The target is a DUF5615 domain-containing protein from Betaproteobacteria.

Target sequence: MAALLLDENLPRSTADALARAGHDVLHIAQAEAAAEDRRVLALARASGRVLVTFDADFGDLVYRRGEPVPPAILYLRLHPIDGAVAAALVLQALDEPVQGQFVVCTREGLRRRALPPQP

Starting nanobody, numbered sequentially along the chain: QVQLQESGGGLVMTGGSLRLSCAVSGRTFNIIEFAWFRQAPGKEREFVSGMVSSNDATYSADSVKDRFTISRDKTKNTVYLQMNSLKPEDTAVYYCAAEGGTRYTPDNPDEGYNYWGQGTQVTVSS

Computed backbone of the complex, before any changes:
């Protein structure tokens, strides 16, 4: 079981499938304006949750801009978006420990990188 | 439902301090974060400071992180924003927000919603 934070752009069907698989799923509520990526990242870190996202900008925040990191980031590169496939990719990534990793998840496979060390 | 009511705004001189209060009422069990936002005339609303509801961990925007502190008094159901070393660029309407998240379980999702206060004006003069 992992504690997951899904950003507002992930389908509810993805959140539901991950919860049915036995994970602790928190899905950010939809707002009138899109949540800023720095806020989402800070929430994932502060709550101790693995961030699940479609947004490539989180890599830039942690690798280039030095933002403090959550336990892990699962970046789904999925086009077109499909809620069931998104859930399957997350489950595949979670078959191995993800702590301290940035995982790029695609239909072709997973690529795992170490997140930047924290001071 | 959650209701938020801000107070404590006003006029203050550059270098001064002010503490904003946000009275929180209603059912907060689906609230994941309390936050302060602000909006200056002609600008977009921007994040100021936030606090995770489950453990009171805090974080702030870079522009205020050494000057503003979010805190909570659970016995009074009140969230605070302590603002020190105020500058004219801090002039804005400040909003308290309670941000929700949906917690999924296999049986029944527990829906969360976002709530906003009406705002309180802070004006910092030279």
């Amino acid at each position: 079981m992992a504690a997951l934070l899904l950003d507002e752009n992930l389908p509810r069907s993805t959140a539901d499938a991950l919860a049915r698989a036995g994970h602790d799923v928190l899905h950010i509520a939809q707002a009138e304006a899109a949540a800023e990526d720095r806020r989402v990242l800070a929430l994932a870190r502060a709550s101790g949750r693995v961030l699940v996202t479609f947004d490539a900008d989180f890599g830039d925040l942690v690798y280039r801009r030095g933002e403090p990191v959550p336990p892990a980031i699962l970046y789904l590169r999925l086009h077109p978006i499909d809620g069931a496939v998104a859930a399957a990719l997350v489950l595949q990534a979670l078959d191995e420990p993800v702590q301290g990793q940035f995982v790029v998840c695609t239909r072709e496979g997973l690529r795992r990188r170490a997140l930047p060390p924290q001071p | 439902q959650v209701q938020l009511q801000e107070s404590g705004g006003g006029l203050v001189m550059t270098g001064g301090s002010l503490r904003l209060s946000c009275a929180v009422s209603g059912r907060t069990f689906n609230i994941i974060e309390f936050a302060w936002f602000r909006q200056a005339p002609g600008k977009e609303r921007e994040f100021v400071s936030g606090m995770v509801s489950s453990n009171d961990a805090t974080y702030s925007a870079d522009s205020v992180k050494d000057r503003f502190t979010i805190s909570r008094d659970k016995t009074k159901n009140t969230v605070y924003l302590q603002m020190n070393s105020l500058k004219p660029e801090d002039t804005a309407v400040y909003y308290c927000a309670a941000e929700g998240g949906t917690r999924y379980t296999p049986d029944n999702p527990d829906e969360g919603y976002n709530y906003w206060g009406q705002g309180t004006q802070v004006t910092v003069s030279s």

Every structure and every outcome we discuss here is a computational prediction, and none has been measured.

## Variant 1: E99Q and Y104N

We begin in the binder's CDR3 with E99Q and Y104N. E99 forms a salt bridge with target R39. Y104 hydrogen-bonds to target R12, rests against A15, D16, V25 and H27, and pairs its backbone with V25.

The binder bearing these substitutions is predicted to underperform the starting design, which remains the current lead. No reliable bound structure emerges. Asparagine probably cannot cover the surface that the aromatic ring does, though we cannot separate that from the change at 99.

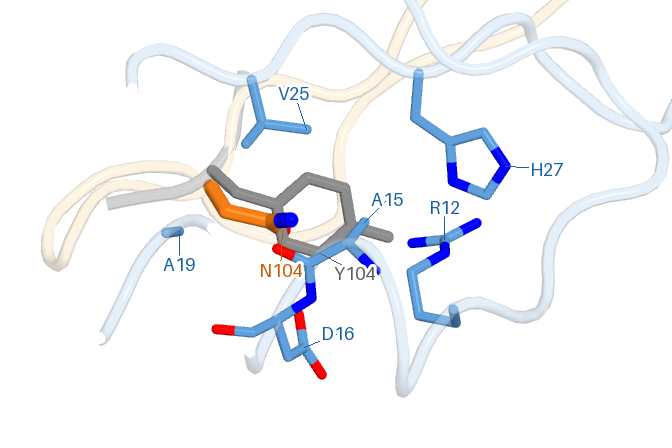
Y104N near target R12, A15, D16, V25 and H27, with the old side chain in gray, the new one in orange and target residues in blue. Dashes in these pictures mark polar contacts in a single prediction; the text follows the consensus of the predictions, so the two can differ.

## Variant 2: G100S and T105L

Next come G100S and T105L, both in CDR3. G100 makes a backbone-to-backbone hydrogen bond with target A29, while T105 only grazes target A19.

With this pair, the binder is expected to bind less readily, so we set it aside. Its position on the target is uncertain. Glycine allows backbone angles that other residues resist, and the loop may need that freedom, although the leucine could also be responsible.

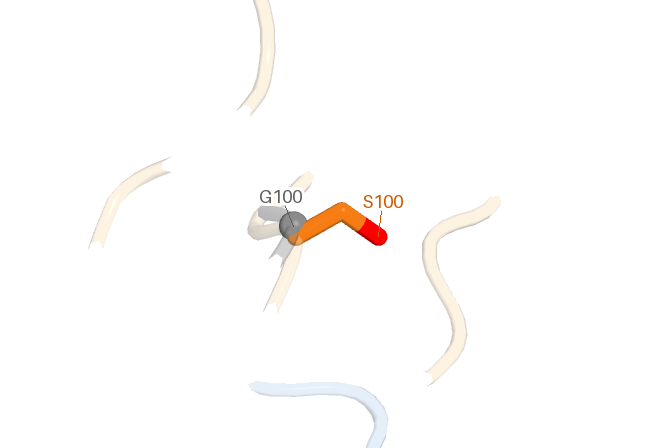
G100S, with no target residue near enough to be drawn.

## Variant 3: E99D

E99D shortens by one carbon the binder side chain that pairs with target R39.

The computed effect on binding is unfavorable, and we keep the current lead. The variant has no well-defined placement. Since the charge is preserved, we can infer that a negative charge here is not enough, and that the length or shape of the side chain matters.

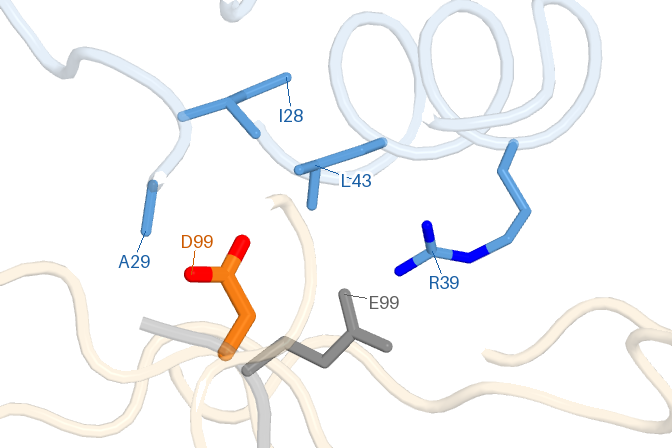
E99D laid onto the earlier design's pose, with target I28, A29, R39 and L43.

## Variant 4: Y104D and T105S

Now take Y104D with T105S. The binder's tyrosine spans the target helix carrying R12 and the strand carrying V25, and the threonine lies lightly against target A19.

This variant is predicted to lose affinity and is dropped. We get no trustworthy complex to inspect. Aspartate gives up the ring and brings a negative charge toward target D16, which makes it the likelier cause, though the serine is not tested alone.

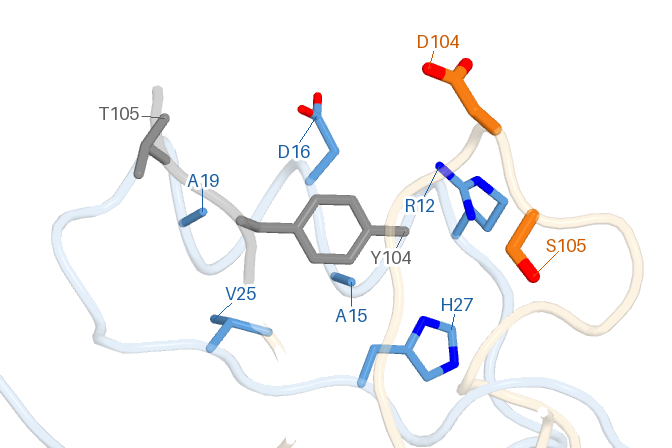
Y104D and T105S laid onto the earlier design's pose, with target R12, A15, D16, A19, V25 and H27.

## Variant 5: Y113D

Y113D changes a residue late in CDR3 that has no consistent contact with the target.

The modelled outcome for target engagement is a loss, so Y113 stays. The binding arrangement becomes uncertain, and direct contacts do not explain why. The ring may help support the loop from within the nanobody.

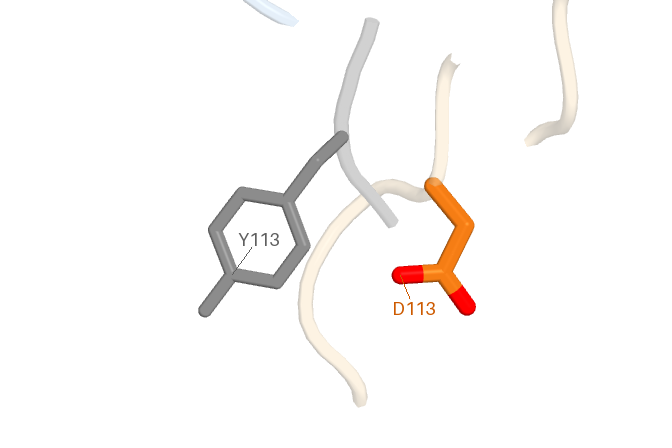
Y113D, with no target residue within drawing range.

## Variant 6: A57V and T102L

Here A57V in CDR2 accompanies T102L in CDR3. A57 just brushes target A46, and T102 pairs its backbone with target H27.

Set against the current lead, this variant is a weaker predicted binder, and neither substitution is kept. It settles into no convincing pose. Valine may crowd the target helix, or leucine may suit the extended loop less well than threonine, whose branching near the backbone favors strands.

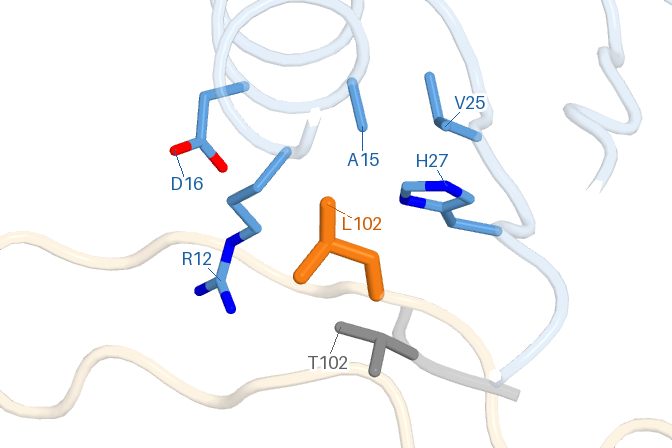
T102L with target R12, A15, D16, V25 and H27.

## Variant 7: Y59T and G101Y

Y59T removes a CDR2 ring that rests on target A42. G101Y adds a ring in CDR3, where glycine skims target L26, H27 and A29.

The binder bearing both is predicted to fall behind the current lead, and we discard it. Its docking is unresolved. Threonine may leave the helix poorly covered, and tyrosine may be too large for the space beside the target strand.

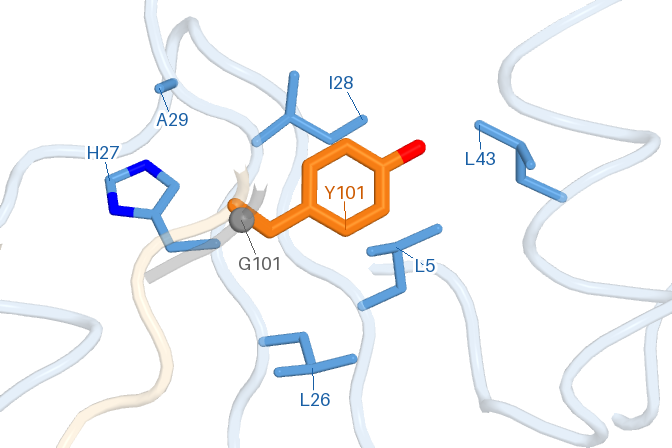
G101Y with target L5, L26, H27, I28, A29 and L43.

## Variant 8: T102S and G112S

T102S and G112S place serines in CDR3. The threonine is backbone-bonded to target H27, and the glycine makes glancing contact with target A29.

So modified, the binder is expected to bind less readily, and the lead is unchanged. No dependable interface appears. Losing threonine's branch could loosen the strand pairing, or a side chain at 112 could disturb the loop.

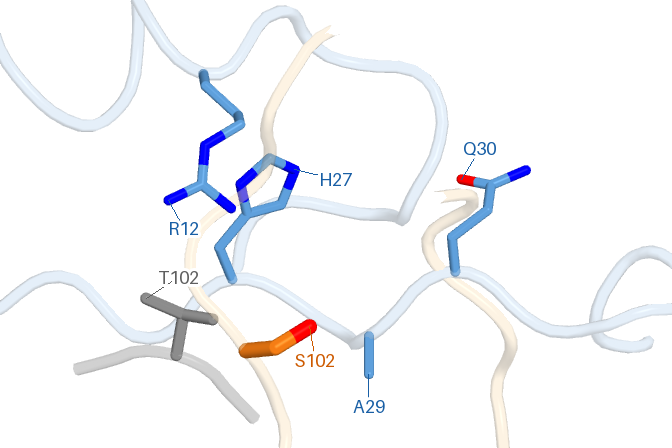
T102S laid onto the earlier design's pose, with target R12, H27, A29 and Q30.

## Variant 9: G100M and G101H

G100M and G101H replace adjacent CDR3 glycines. The first bonds to the backbone of target A29, and the second lies loosely along target L26, H27 and A29.

The predicted effect is unfavorable, so the starting design still leads. The variant cannot be placed with confidence. Bulky side chains may keep this stretch from approaching the target backbone, though we cannot say which matters more.

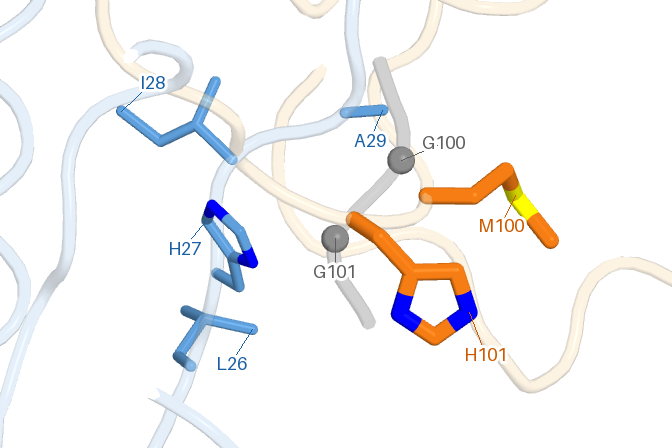
G100M and G101H laid onto the earlier design's pose, with target L26, H27, I28 and A29.

## Variant 10: G101A

G101A adds just a methyl group where the binder passes lightly over target L26, H27 and A29.

This variant is predicted to gain affinity, and it becomes the current lead. Alanine keeps those light contacts and also grazes target I28, while binder I32 loses its contact with L26. A methyl may fill a small gap or steady the loop, in a space apparently too tight for tyrosine or histidine.

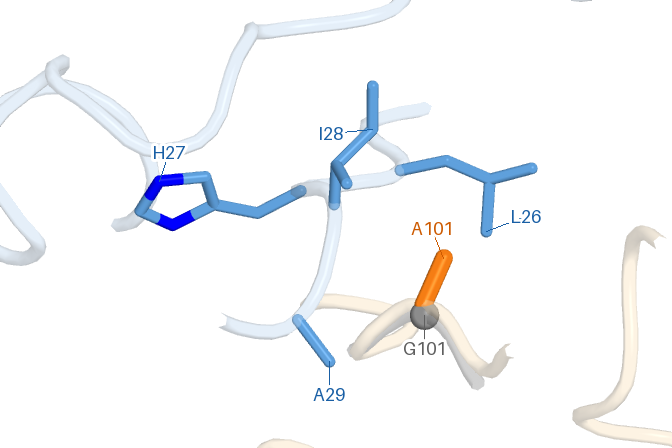
G101A with target L26, H27, I28 and A29.

## Variant 11: I32L and E99L

On that background we have I32L in CDR1 and E99L in CDR3. I32 sits against target L43, and E99 holds its salt bridge with target R39.

The computed outcome is an improvement, and both substitutions go forward. L32 still meets L43, L99 only brushes R39, and binder R103 gains a salt bridge with target D24. The ion pair at 99 is evidently dispensable, perhaps because binder E33 already pairs with R39. Leucine may suit this partly enclosed spot better than a short acid does, but the gain belongs to both substitutions together.

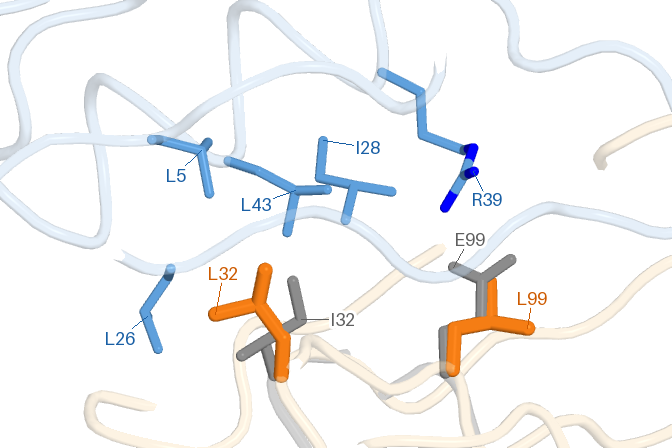
I32L and E99L with target L5, L26, I28, R39 and L43.

## Variant 12: F29L and N108K

F29L lies in CDR1 and N108K in CDR3. Neither original residue touches the target consistently.

Compared with the current lead, this variant is a stronger predicted binder, and it takes over. The new residues make no lasting target contact either, and a salt bridge between binder D107 and target R20 disappears. The contacts do not account for the gain, which might come from loop conformation.

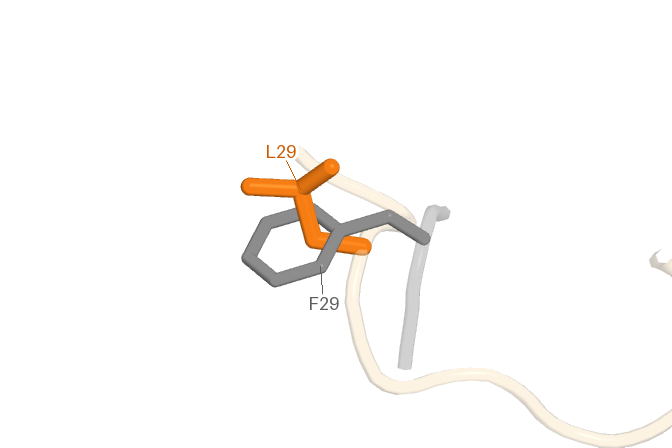
F29L, with no target residue close enough to appear.

## Variant 13: L99R and A101G

Now consider L99R with A101G. In the current lead, L99 lightly touches target R39, and A101 is seated against target L26.

The binder bearing this pair is predicted to underperform by a wide margin, and we reject it. No credible complex forms. Arginine at 99 would put a positive charge beside R39, making repulsion a plausible cause, although the methyl at 101 is lost at the same time.

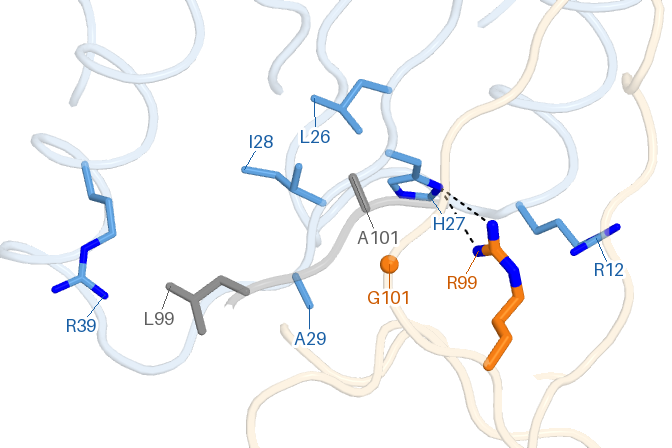
L99R and A101G with target R12, L26, H27, I28, A29 and R39.

## Variant 14: V52L and N114T

V52L enlarges a CDR2 residue that rests on target A46. N114T changes a CDR3 residue that hydrogen-bonds to the backbone of target Q30.

With these, the binder is expected to bind about as before, so the current lead stays. L52 shifts to target L43, and T114 keeps the Q30 bond while adding contact with target A31. Binder L32 and F47 pick up target L26 and E36, respectively. However, binder N55 loses its bond to the A46 backbone, and Y59 loses L43. The gains and losses seem to cancel.

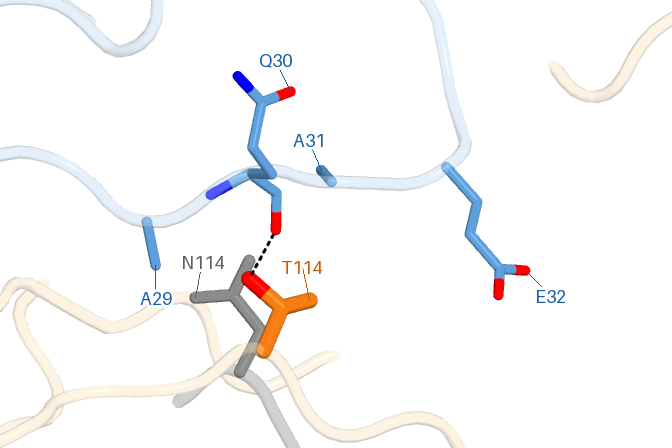
N114T with target A29, Q30, A31 and E32.

## Variant 15: R103Y and E111G

R103Y and E111G each remove a CDR3 charge. R103 pairs with target D24 and lies on L26, though it is close to the like-charged R49. E111 pairs with target R12.

The predicted effect is strongly unfavorable, and both original residues stay. The variant has no reliable binding mode. Any relief from repulsion by R49 is probably outweighed by the lost salt bridges, whose separate contributions we cannot tell.

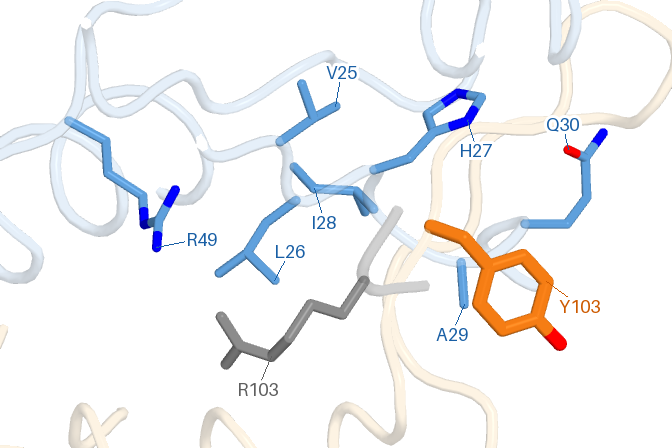
R103Y laid onto the earlier design's pose, with target V25, L26, H27, I28, A29, Q30 and R49.

## Variant 16: E33T and Y59H

Next are E33T in CDR1 and Y59H in CDR2. E33 forms a salt bridge with target R39 and leans on L43, while Y59 covers target A42, L43 and A46.

This variant is predicted to lose affinity and goes no further. T33 lacks the salt bridge and scarcely reaches L43. H59 contacts R39 and A42 but leaves L43 and A46, and binder L99 now presses on R39. That arginine is left without its acidic partner and the nonpolar patch is less covered, and either change could explain the loss.

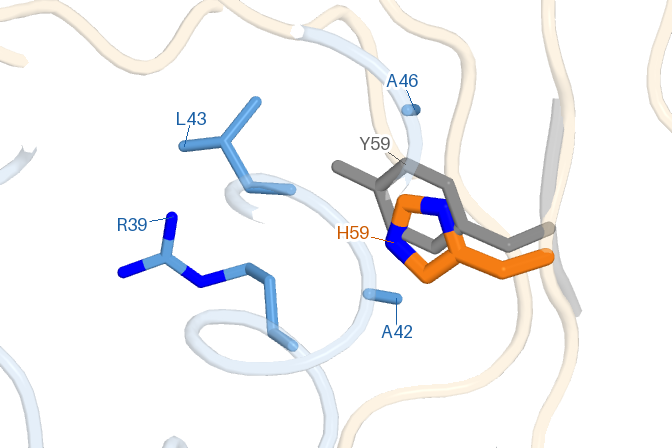
Y59H with target R39, A42, L43 and A46.

## Variant 17: L32I and A101G

L32I and A101G restore two starting residues. In the current lead, L32 contacts target L43 and A101 contacts target L26.

The modelled outcome is essentially no change, and we retain L32 and A101. I32 reaches both L26 and L43, while G101 merely skims the strand. Binder F37 and L99 gain contact with target A31 and R39, respectively, and E33 loses L43.

Isoleucine may compensate for the missing methyl by covering L26. Because glycine is tolerated here, L99R looks like the main cause of the large predicted loss in variant 13.

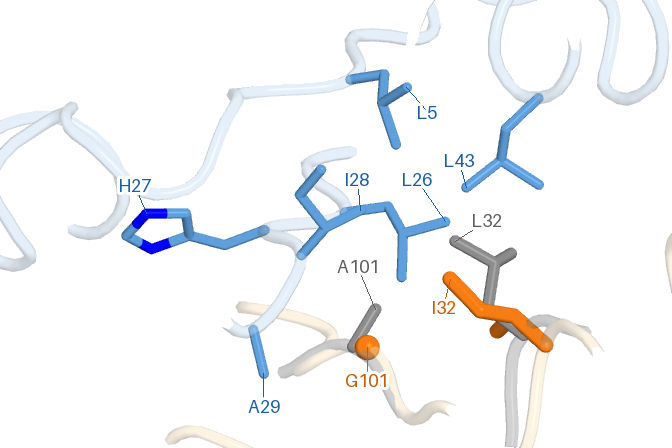
L32I and A101G with target L5, L26, H27, I28, A29 and L43.

## Variant 18: Y59F and P109V

Y59F removes the hydroxyl from the CDR2 ring lying over target A42, L43 and A46. P109V changes a CDR3 residue in faint contact with target R12.

Set against the current lead, this variant is a stronger predicted binder, and both substitutions are kept. F59 covers the same residues, and V109 still only grazes R12. Phenylalanine may better match the nonpolar patch, or replacing proline may relax the loop. The similar contacts do not let us decide.

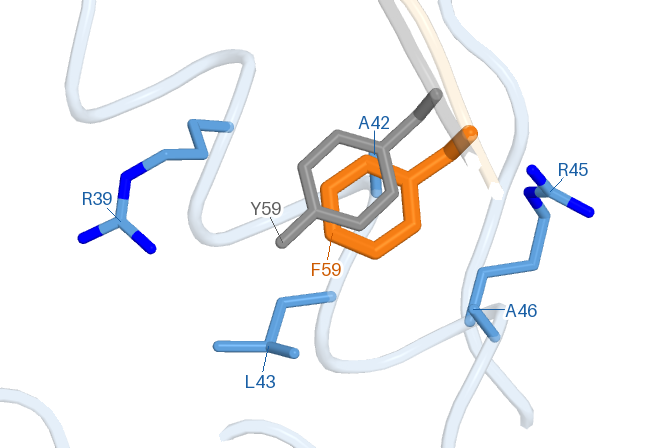
Y59F with target R39, A42, L43, R45 and A46.

## What this target wants

Variant 18 is the best design overall, predicted to bind far better than the start and with a confidently modelled interface. It carries F29L, I32L, Y59F, E99L, G101A, N108K and P109V.

Final sequence: QVQLQESGGGLVMTGGSLRLSCAVSGRTLNILEFAWFRQAPGKEREFVSGMVSSNDATFSADSVKDRFTISRDKTKNTVYLQMNSLKPEDTAVYYCAALGATRYTPDKVDEGYNYWGQGTQVTVSS

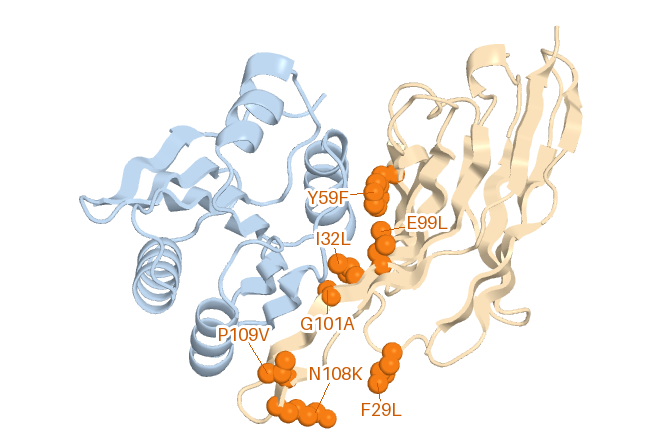
The final complex, with the target in pale blue, the binder in pale orange and side chains that differ from the start as orange spheres.

The predictions favor a CDR3 that runs along the target's strand edge, with the backbones of binder G100, T102 and Y104 bonding to target A29, H27 and V25. They favor glycine at 100, a very small residue at 101, threonine at 102 and an aromatic ring at 104, though much of that evidence comes from paired substitutions.

On the target's helical patch of A42, L43 and A46, they favor nonpolar side chains: leucine or isoleucine at binder position 32, valine or leucine at 52, and a phenyl ring at 59. Around these, binder E33, R103 and E111 complement target R39, D24 and R12, and framework D62 pairs with target R38. Framework F37 and F47 also lie against R39, and leucine serves well nearby at 99.

The predictions argue against arginine or aspartate at 99, bulk at 100 and 101, small polar residues at 104, and stripping away the charged partners at 33, 103 and 111. They also favor keeping Y113, a reminder that a residue can matter without steadily touching the target.